Q: The only aromatic residue in this target site is a tyrosine, set among arginines and acids on a helical surface. What does a small two-helix binder need to sit well against it? The target is a DUF6415 family natural product biosynthesis protein from Streptomyces, and the sequences are as follows.
Target: MSARETDTTAQPDSLTELIEEGLAAAGILPTHHRVDQLDKQLRVEMDRLLPVVQAQADRLNKGTPDWYLQQRVIDSARRTLQDGPGDGLRSAAMQVRELALQCAALARYADLPGDSQ
Starting binder: SLSPEEREELKEELYEIKEKLTEAVEALSERLVAGGSSEEALTPLQKFAYHLEFAIDEIIRALN

Computed backbone of the complex, before any changes:
Amino acid sequence: MSARETDTTAQPDSLTELIEEGLAAAGILPTHHRVDQLDKQLRVEMDRLLPVVQAQADRLNKGTPDWYLQQRVIDSARRTLQDGPGDGLRSAAMQVRELALQCAALARYADLPGDSQ
Amino acid sequence: SLSPEEREELKEELYEIKEKLTEAVEALSERLVAGGSSEEALTPLQKFAYHLEFAIDEIIRALN
């Protein structure tokens, strides 16, 4: 019982908690230090998820609605990852919220059941 | 040229626009499907959203 909860909670709950904290960052403004931590942690998770989600998108017919929808998420995430953190606290927090939204979308695609469709 | 503070405000607004774009596209897609539109009829909407988000991201990059 405890080992099951610890293992599952650490991985899925950790990502879920990270995303939830990132989504909240633009509301109650965190410290600069916390914004930097969230930014770095979200970028690590997105680097892990992007290849998986891109492989799924590569199996879609290019130019279809599903392809545009999924490729938009992928391409926007890649562009955000190419940029450094924001200069001011508020725009950095908004960027963290954007990363969290992108990470949530990537995680959702990566967890699709069956043939990933 | 824009001051650092002006760039900060504009980037904040652009991130808000990106979020609203996603919400609007999702809502419109749901209504079109509920109204009987085929999945293929969503192509112009999703293609537009793809290119608009790219353009917004390019503006954000220019403000960095």

A: That tyrosine is the target's Tyr68. In the starting model, the binder's second helix runs past it, with Tyr50 and Lys47 against it and Leu42 and Thr43 near the target's Pro65. The first helix covers Arg90, Ser91, Met94 and Glu98 of the target. Structures and binding effects alike are computer predictions here; no laboratory has measured them.

Q: Start with the first helix. Lys18 hydrogen-bonds to the target's Ser76 and pairs with its Glu98. What about Lys18→Arg, which keeps the positive charge?

A: The edit is predicted to diminish binding by a large margin, so the starting design remains the running best. Arg18 still reaches both Ser76 and Glu98, but it now lies close to the target's Arg79, another positive charge. That repulsion, along with the larger side chain, may be part of the cost. The binder's Glu53 also loses its packing against Ser76.

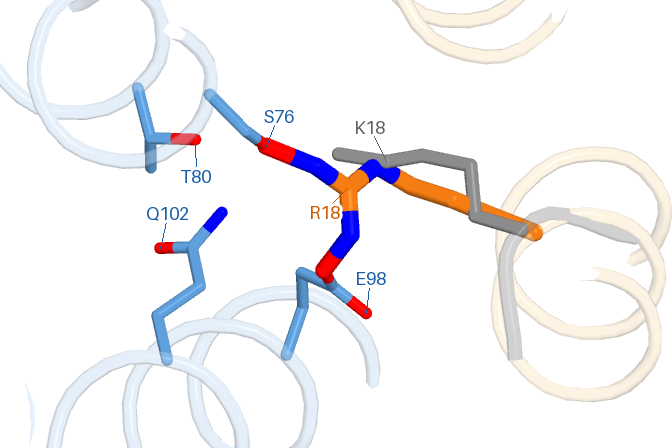
Lys18→Arg, with the old side chain in gray, the new one in orange and the target's Ser76, Thr80, Glu98 and Gln102 in blue. Only one of the repeated predictions is pictured each time, with dashes for its possible hydrogen bonds; a bond that most other predictions lack is treated as absent in the text.

Q: Thr43, early in the second helix, rests on the target's Pro65. What does Thr43→Asn do?

A: It is predicted to impair binding, and the edit is dropped. Asn43 keeps touching Pro65 and adds a hydrogen bond to the backbone of the target's Gly63, while the binder's Glu39 moves onto Pro65 too. Those gains don't pay off in the prediction. Perhaps the more polar asparagine suits the proline less well than threonine, with its methyl group. On the first helix, Glu12 loses its packing on the target's Met94.

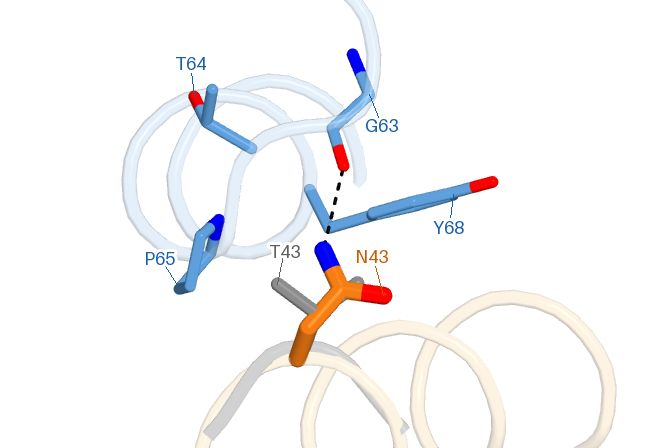
Thr43→Asn beside the target's Gly63, Thr64, Pro65 and Tyr68.

Q: Glu53, midway along the second helix, pairs with the target's Arg72 and hydrogen-bonds to Ser76, though the target's Glu98 is close by. Does Glu53→Asp, one carbon shorter, change much?

A: Predicted affinity is about level, so the running best stays as it is. Asp53 keeps the hydrogen bond to Ser76 and still packs on Arg72, but its salt bridge passes to the target's Arg79. The binder's Asp57 loses its own hydrogen bond to Ser76. With one arginine partner replacing another, the acid's role seems largely preserved.

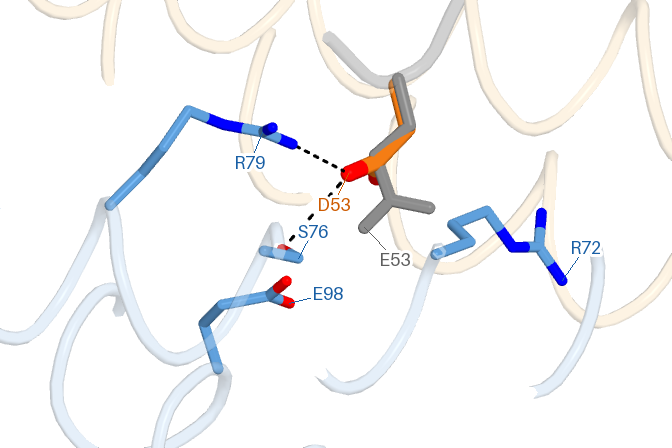
Glu53→Asp near the target's Arg72, Ser76, Arg79 and Glu98.

Q: Asn64 is the binder's last residue, at most grazing the target's Asp83. What about Asn64→Tyr?

A: The modelled interaction gets weaker, and the edit isn't kept. Tyr64 finds no lasting contact with the target, so its large ring gains nothing visible. Elsewhere, the binder's Lys11 picks up a hydrogen bond to the target's Gln95. The contacts don't explain the drop.

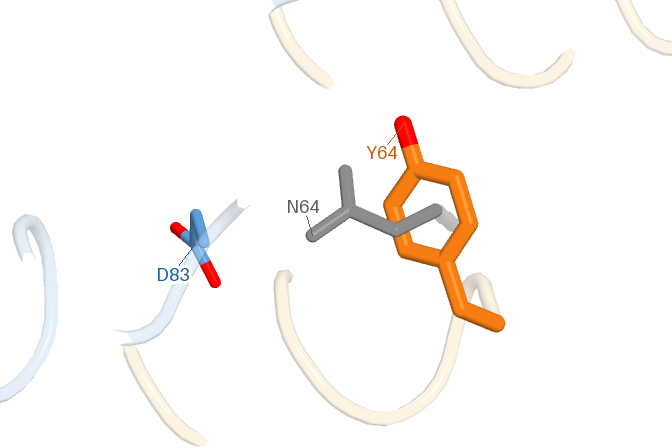
Asn64→Tyr at the binder's end, with the target's Asp83.

Q: Glu9, near the start of the first helix, has no steady partner on the target. What about Glu9→Asp?

A: This edit is predicted to boost binding, and the design carrying it becomes the running best. Asp9 forms a salt bridge with the target's Arg90, which Glu9 did not. Lys11 also gains a hydrogen bond to the target's Ser91. The new pairing of opposite charges is a plausible source of the gain.

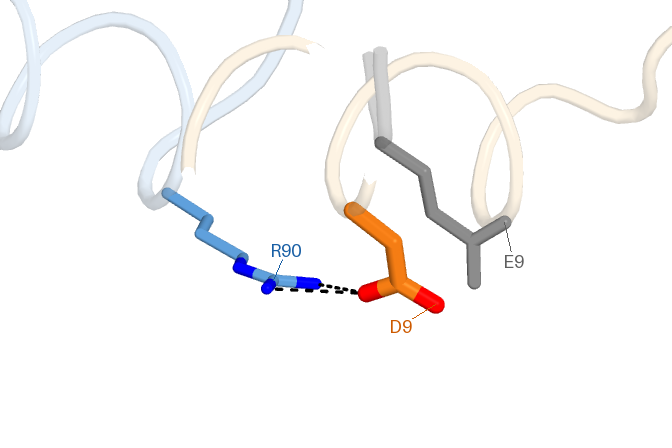
Glu9→Asp facing the target's Arg90.

Q: With Asp9 in place, turn to Arg61, near the end of the second helix, which forms a salt bridge with the target's Asp83. How does Arg61→Gln fare?

A: Predicted affinity is lower, and Arg61 stays. Gln61 has no charge to offer Asp83 and only grazes it. The binder's Asn64 does form a hydrogen bond with Asp83, but that isn't enough to make up the difference. On the first helix, Glu8 and Lys11 also lose hydrogen bonds to Ser91. Losing the ionic pair is the likeliest reason, though those distant losses may contribute.

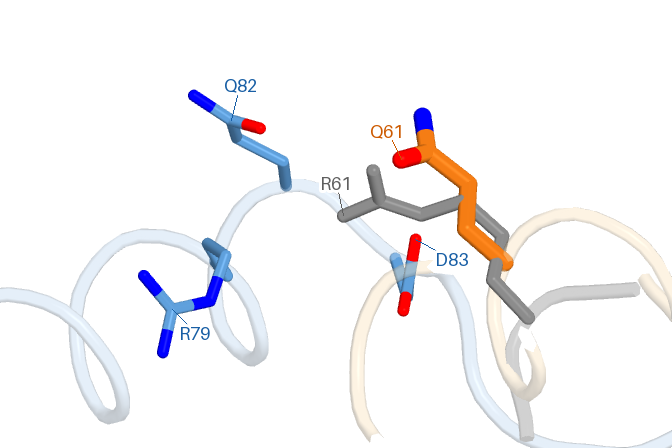
Arg61→Gln by the target's Arg79, Gln82 and Asp83.

Q: Glu40 sits at the start of the second helix, at the edge of the target's Pro65. Does Glu40→Asp matter?

A: There is no clear change in predicted binding, and the running best is unchanged. Asp40 brushes Pro65 as lightly as Glu40 did, so a small effect is unsurprising. Glu8 loses its hydrogen bond to the backbone of Ser91, apparently without much consequence.

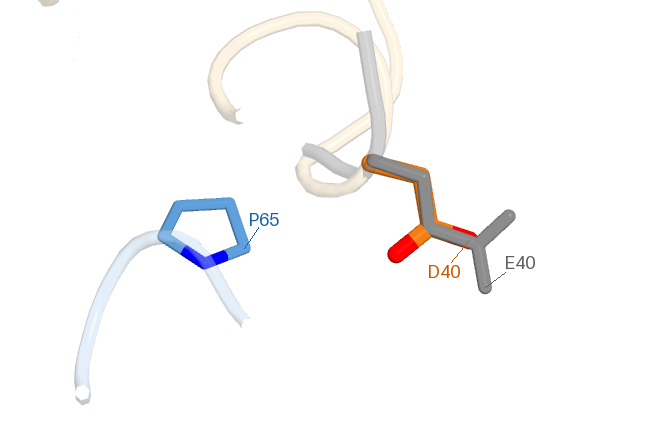
Glu40→Asp at the edge of the target's Pro65.

Q: Now Tyr50, in the middle of the second helix. Its ring packs among the target's Tyr68, Gln71, Arg72 and Asp75, and it hydrogen-bonds to Asp75. What about Tyr50→Thr?

A: It is predicted to destabilize the complex severely, so Tyr50 is retained. The model no longer settles on a trustworthy arrangement, which means the new contacts can't be read. Threonine keeps a hydroxyl but has no aromatic ring, and it is far too small to fill the same space. That loss of bulk probably matters here.

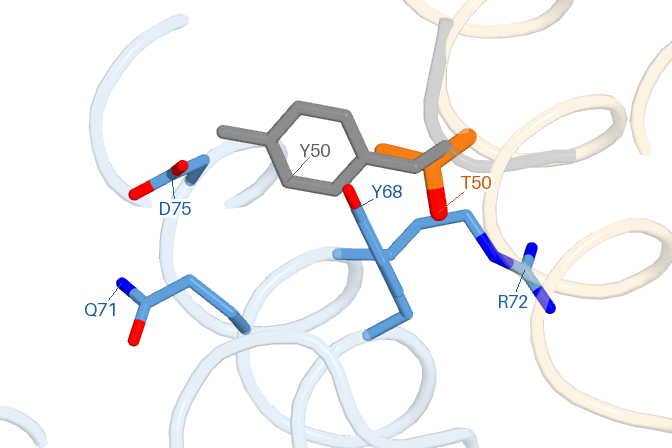
Tyr50→Thr, laid onto the earlier design's pose, with the target's Tyr68, Gln71, Arg72 and Asp75.

Q: Back to Glu53, where aspartate made little difference. What if the charge goes altogether, with Glu53→Ile?

A: The edit is predicted to diminish binding greatly, and it is rejected. Again no reliable pose emerges, so there are no contacts to compare. Isoleucine can neither pair with Arg72 nor hydrogen-bond to Ser76. Since aspartate is tolerated here, the acid itself appears to be what counts.

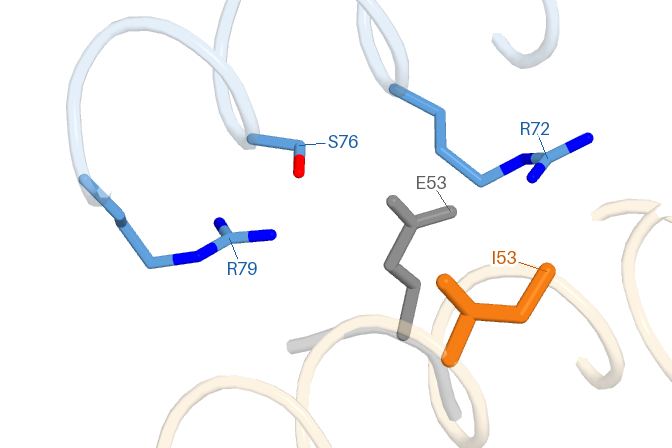
Glu53→Ile, laid onto the earlier design's pose, with the target's Arg72, Ser76 and Arg79.

Q: Glu39, at the start of the second helix, lies close to the target's Asp66, an unfavorable pairing of like charges. Does Glu39→Ile relieve it?

A: It does in the model, yet predicted affinity is roughly unchanged, and Glu39 stays. Ile39 packs on the target's Pro65 and leaves no negative charge facing Asp66. Meanwhile, the binder's Lys18 loses its hydrogen bond to Ser76. The local gain and the loss elsewhere may offset each other.

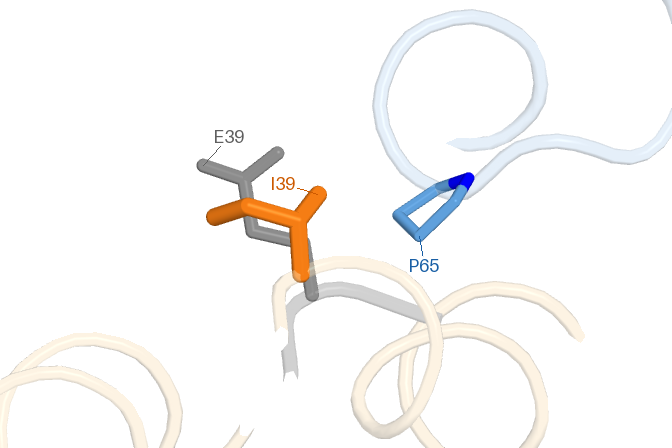
Glu39→Ile against the target's Pro65.

Q: Tyr50 again, with a closer relative this time. Tyr50→Phe keeps the ring and removes only the hydroxyl. Is that enough?

A: No: it is predicted to impair binding by a wide margin, and the running best holds. This model gives no dependable pose either, so the fate of each contact is unknown. What phenylalanine certainly lacks is the hydroxyl, and with it the hydrogen bond to the target's Asp75. That points to the polar group as important, alongside the ring.

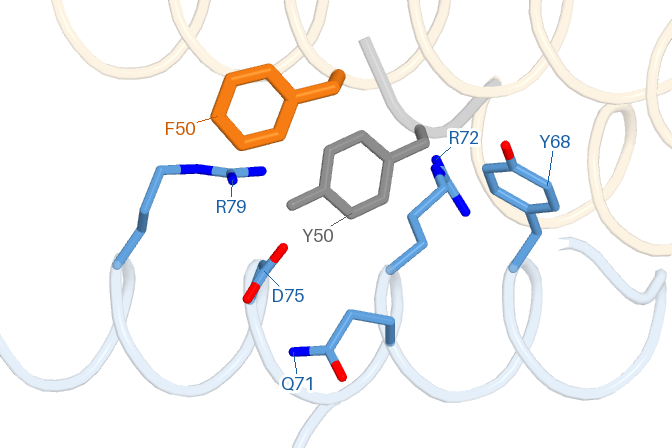
Tyr50→Phe, with the target's Tyr68, Gln71, Arg72, Asp75 and Arg79.

Q: Return to the first helix, beside Asp9. Glu8 packs on the target's Arg90, Ser91 and Met94 and hydrogen-bonds to Ser91, including its backbone. What about Glu8→Asp?

A: It is predicted to improve binding, and this design, with Asp8 and Asp9 together, becomes the running best. The contacts tell a mixed story. Asp8 still packs on Arg90 and Met94 but gives up everything it had with Ser91, while the binder's Lys11 now packs on Met94. Overall, the contacts don't account for the gain.

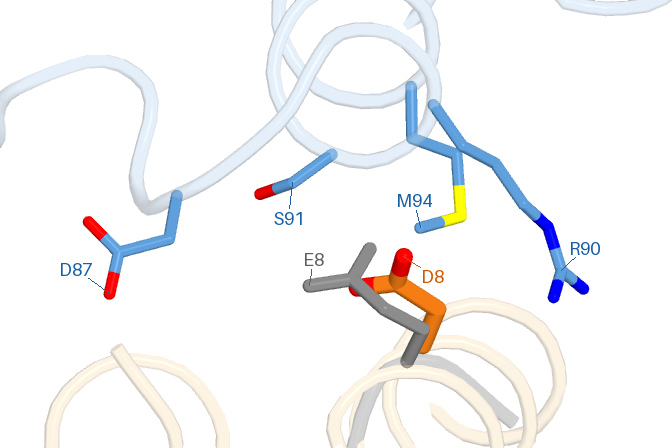
Glu8→Asp around the target's Asp87, Arg90, Ser91 and Met94.

Q: Glu5 is one turn earlier on the same helix, just within reach of Arg90. Does Glu5→Asp also help?

A: Predicted binding stays about the same, so Glu5 is kept. Either acid makes only slight contact with Arg90. Shortening an acid is therefore no general remedy on this helix, and its effect depends on the position.

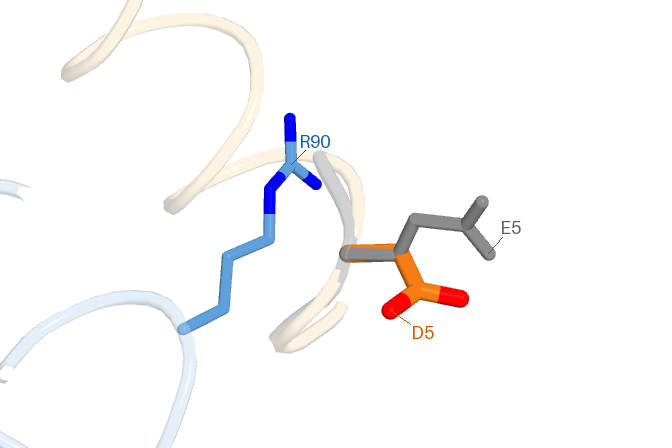
Glu5→Asp near the target's Arg90.

Q: The running best has changed since Glu53→Asp was first considered. Does the same edit behave differently beside Asp8 and Asp9?

A: Its predicted effect is again close to neutral, and Glu53 remains. As before, the salt bridge moves from Arg72 to Arg79 while the hydrogen bond to Ser76 survives. The binder's Thr22 loses a hydrogen bond to Arg72. Both backgrounds suggest that either acid can do this job.

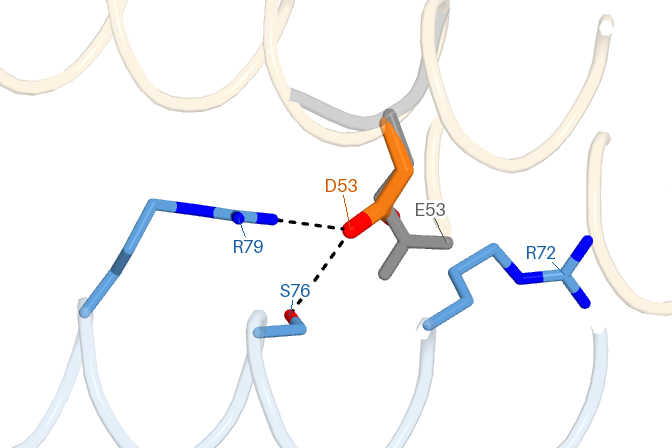
Glu53→Asp in the newer background, with the target's Arg72, Ser76 and Arg79.

Q: Glu19, farther along the first helix, pairs with the target's Arg97 and packs on Leu101. What does Glu19→Asp do?

A: Predicted affinity barely moves, and the edit isn't adopted. Asp19 keeps the salt bridge with Arg97 but no longer packs on Leu101, as might be expected of a shorter side chain. It also comes near the target's Glu98, a like charge, and Thr22 loses its hydrogen bond to Arg72. None of this adds up to a clear penalty.

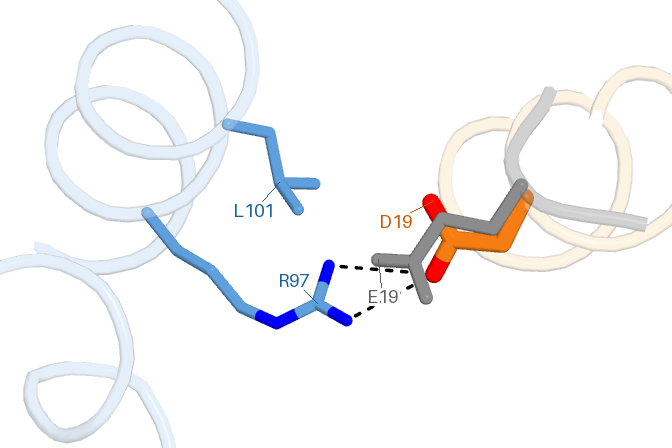
Glu19→Asp beside the target's Arg97 and Leu101.

Q: What about the opposite trade at that position, Glu19→Met, which gives up the charge but keeps the length?

A: The modelled interaction is about as strong as before, so Glu19 stays. Met19 still packs on Leu101 but cannot form the salt bridge with Arg97. The binder's Asp57 now sits close to the target's Glu98, which is mildly unfavorable. Taken with the aspartate result, neither contact looks decisive alone.

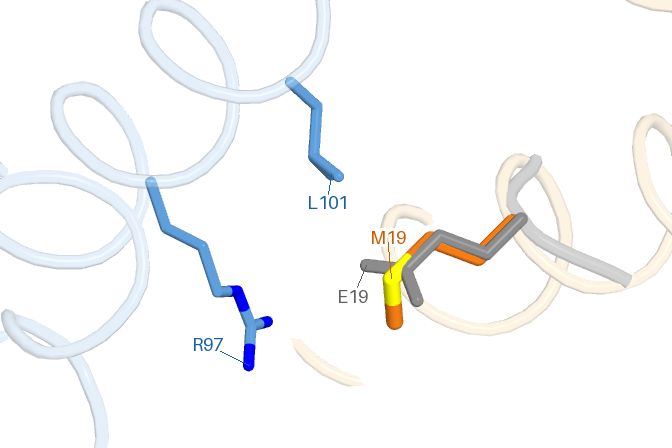
Glu19→Met beside the target's Arg97 and Leu101.

Q: Try Tyr50→Phe once more, now with Asp8 and Asp9 both present. Does the newer background rescue it?

A: It doesn't: the edit is predicted to weaken binding heavily here too, and Tyr50 stays. This time the pose can be read. Phe50 packs on the same target residues, Tyr68, Gln71, Arg72 and Asp75, but the hydrogen bond to Asp75 is gone. That loss is the clearest local difference. Contacts made by Lys11, Lys18 and Glu53 also drop away, so the damage may not be purely local.

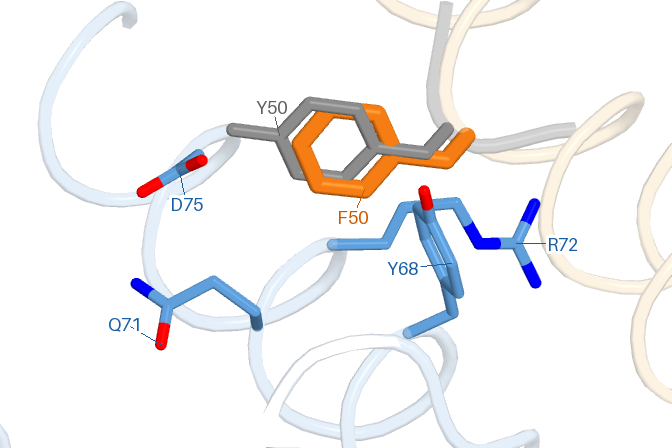
Tyr50→Phe in the newer background, with the target's Tyr68, Gln71, Arg72 and Asp75.

Q: Gln46, near the start of the second helix, packs on the target's Pro65. What about Gln46→His?

A: It leaves predicted binding essentially level, and Gln46 is kept. His46 still covers Pro65 and also reaches the target's Leu69. Against that, Asp57 comes close to Glu98. The added packing may simply be too modest to count.

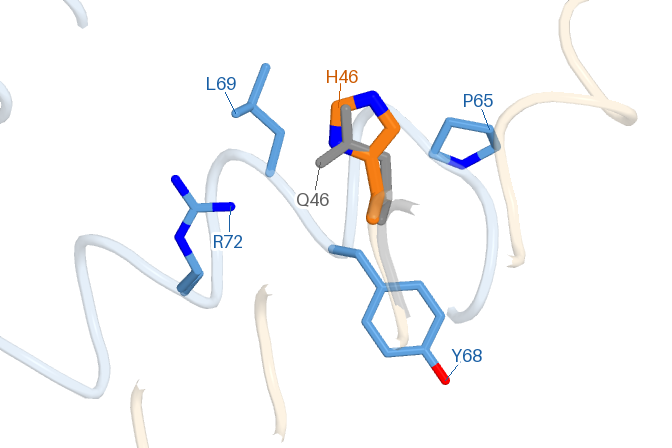
Gln46→His over the target's Pro65, Tyr68, Leu69 and Arg72.

Q: Which design stands as the overall best?

A: It is the one carrying Glu8→Asp/Glu9→Asp, with predicted affinity higher than the starting design's.
Best design: SLSPEERDDLKEELYEIKEKLTEAVEALSERLVAGGSSEEALTPLQKFAYHLEFAIDEIIRALN

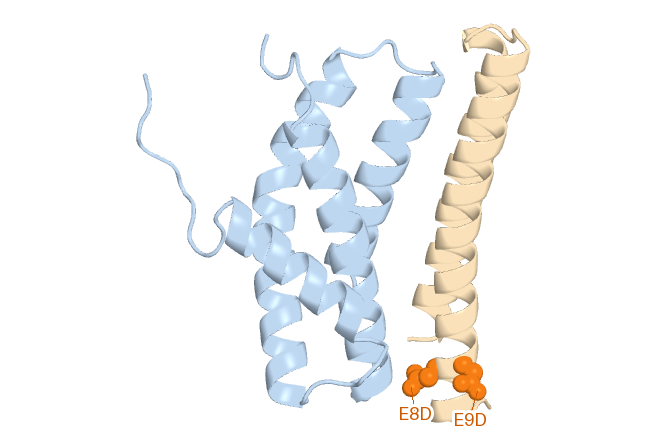
The whole final complex, with the target in pale blue, the binder in pale orange and the side chains that differ from the start shown as orange spheres.

Q: So what does this target want from a binder?

A: The predictions favor a tyrosine at position 50 above all. It needs both its ring, which packs around the target's Tyr68 and Arg72, and its hydroxyl, which allows the hydrogen bond to Asp75. Threonine and phenylalanine both cost heavily.

Next to it, position 53 calls for an acid facing the target's Arg72, Ser76 and Arg79. Glutamate and aspartate serve about equally, whereas isoleucine is to be avoided. At position 18, lysine is favored for Ser76 and Glu98, and arginine is a poor substitute despite its matching charge. Arg61 is worth keeping opposite Asp83.

Near the start of the first helix, aspartate is favored at positions 8 and 9. The salt bridge to Arg90 offers a reason at position 9, but the benefit at position 8 remains unexplained. Position 5 shows no such preference.

Around Pro65, threonine is preferred to asparagine at position 43, while positions 39, 40 and 46 tolerate the edits tried. Position 19 is similarly forgiving. A bulky tyrosine at position 64 is best avoided, though the reason is unclear. Leu42, Lys47, Phe54 and Asp57 also touch the target in the model, but with no edits tried there, their importance remains open.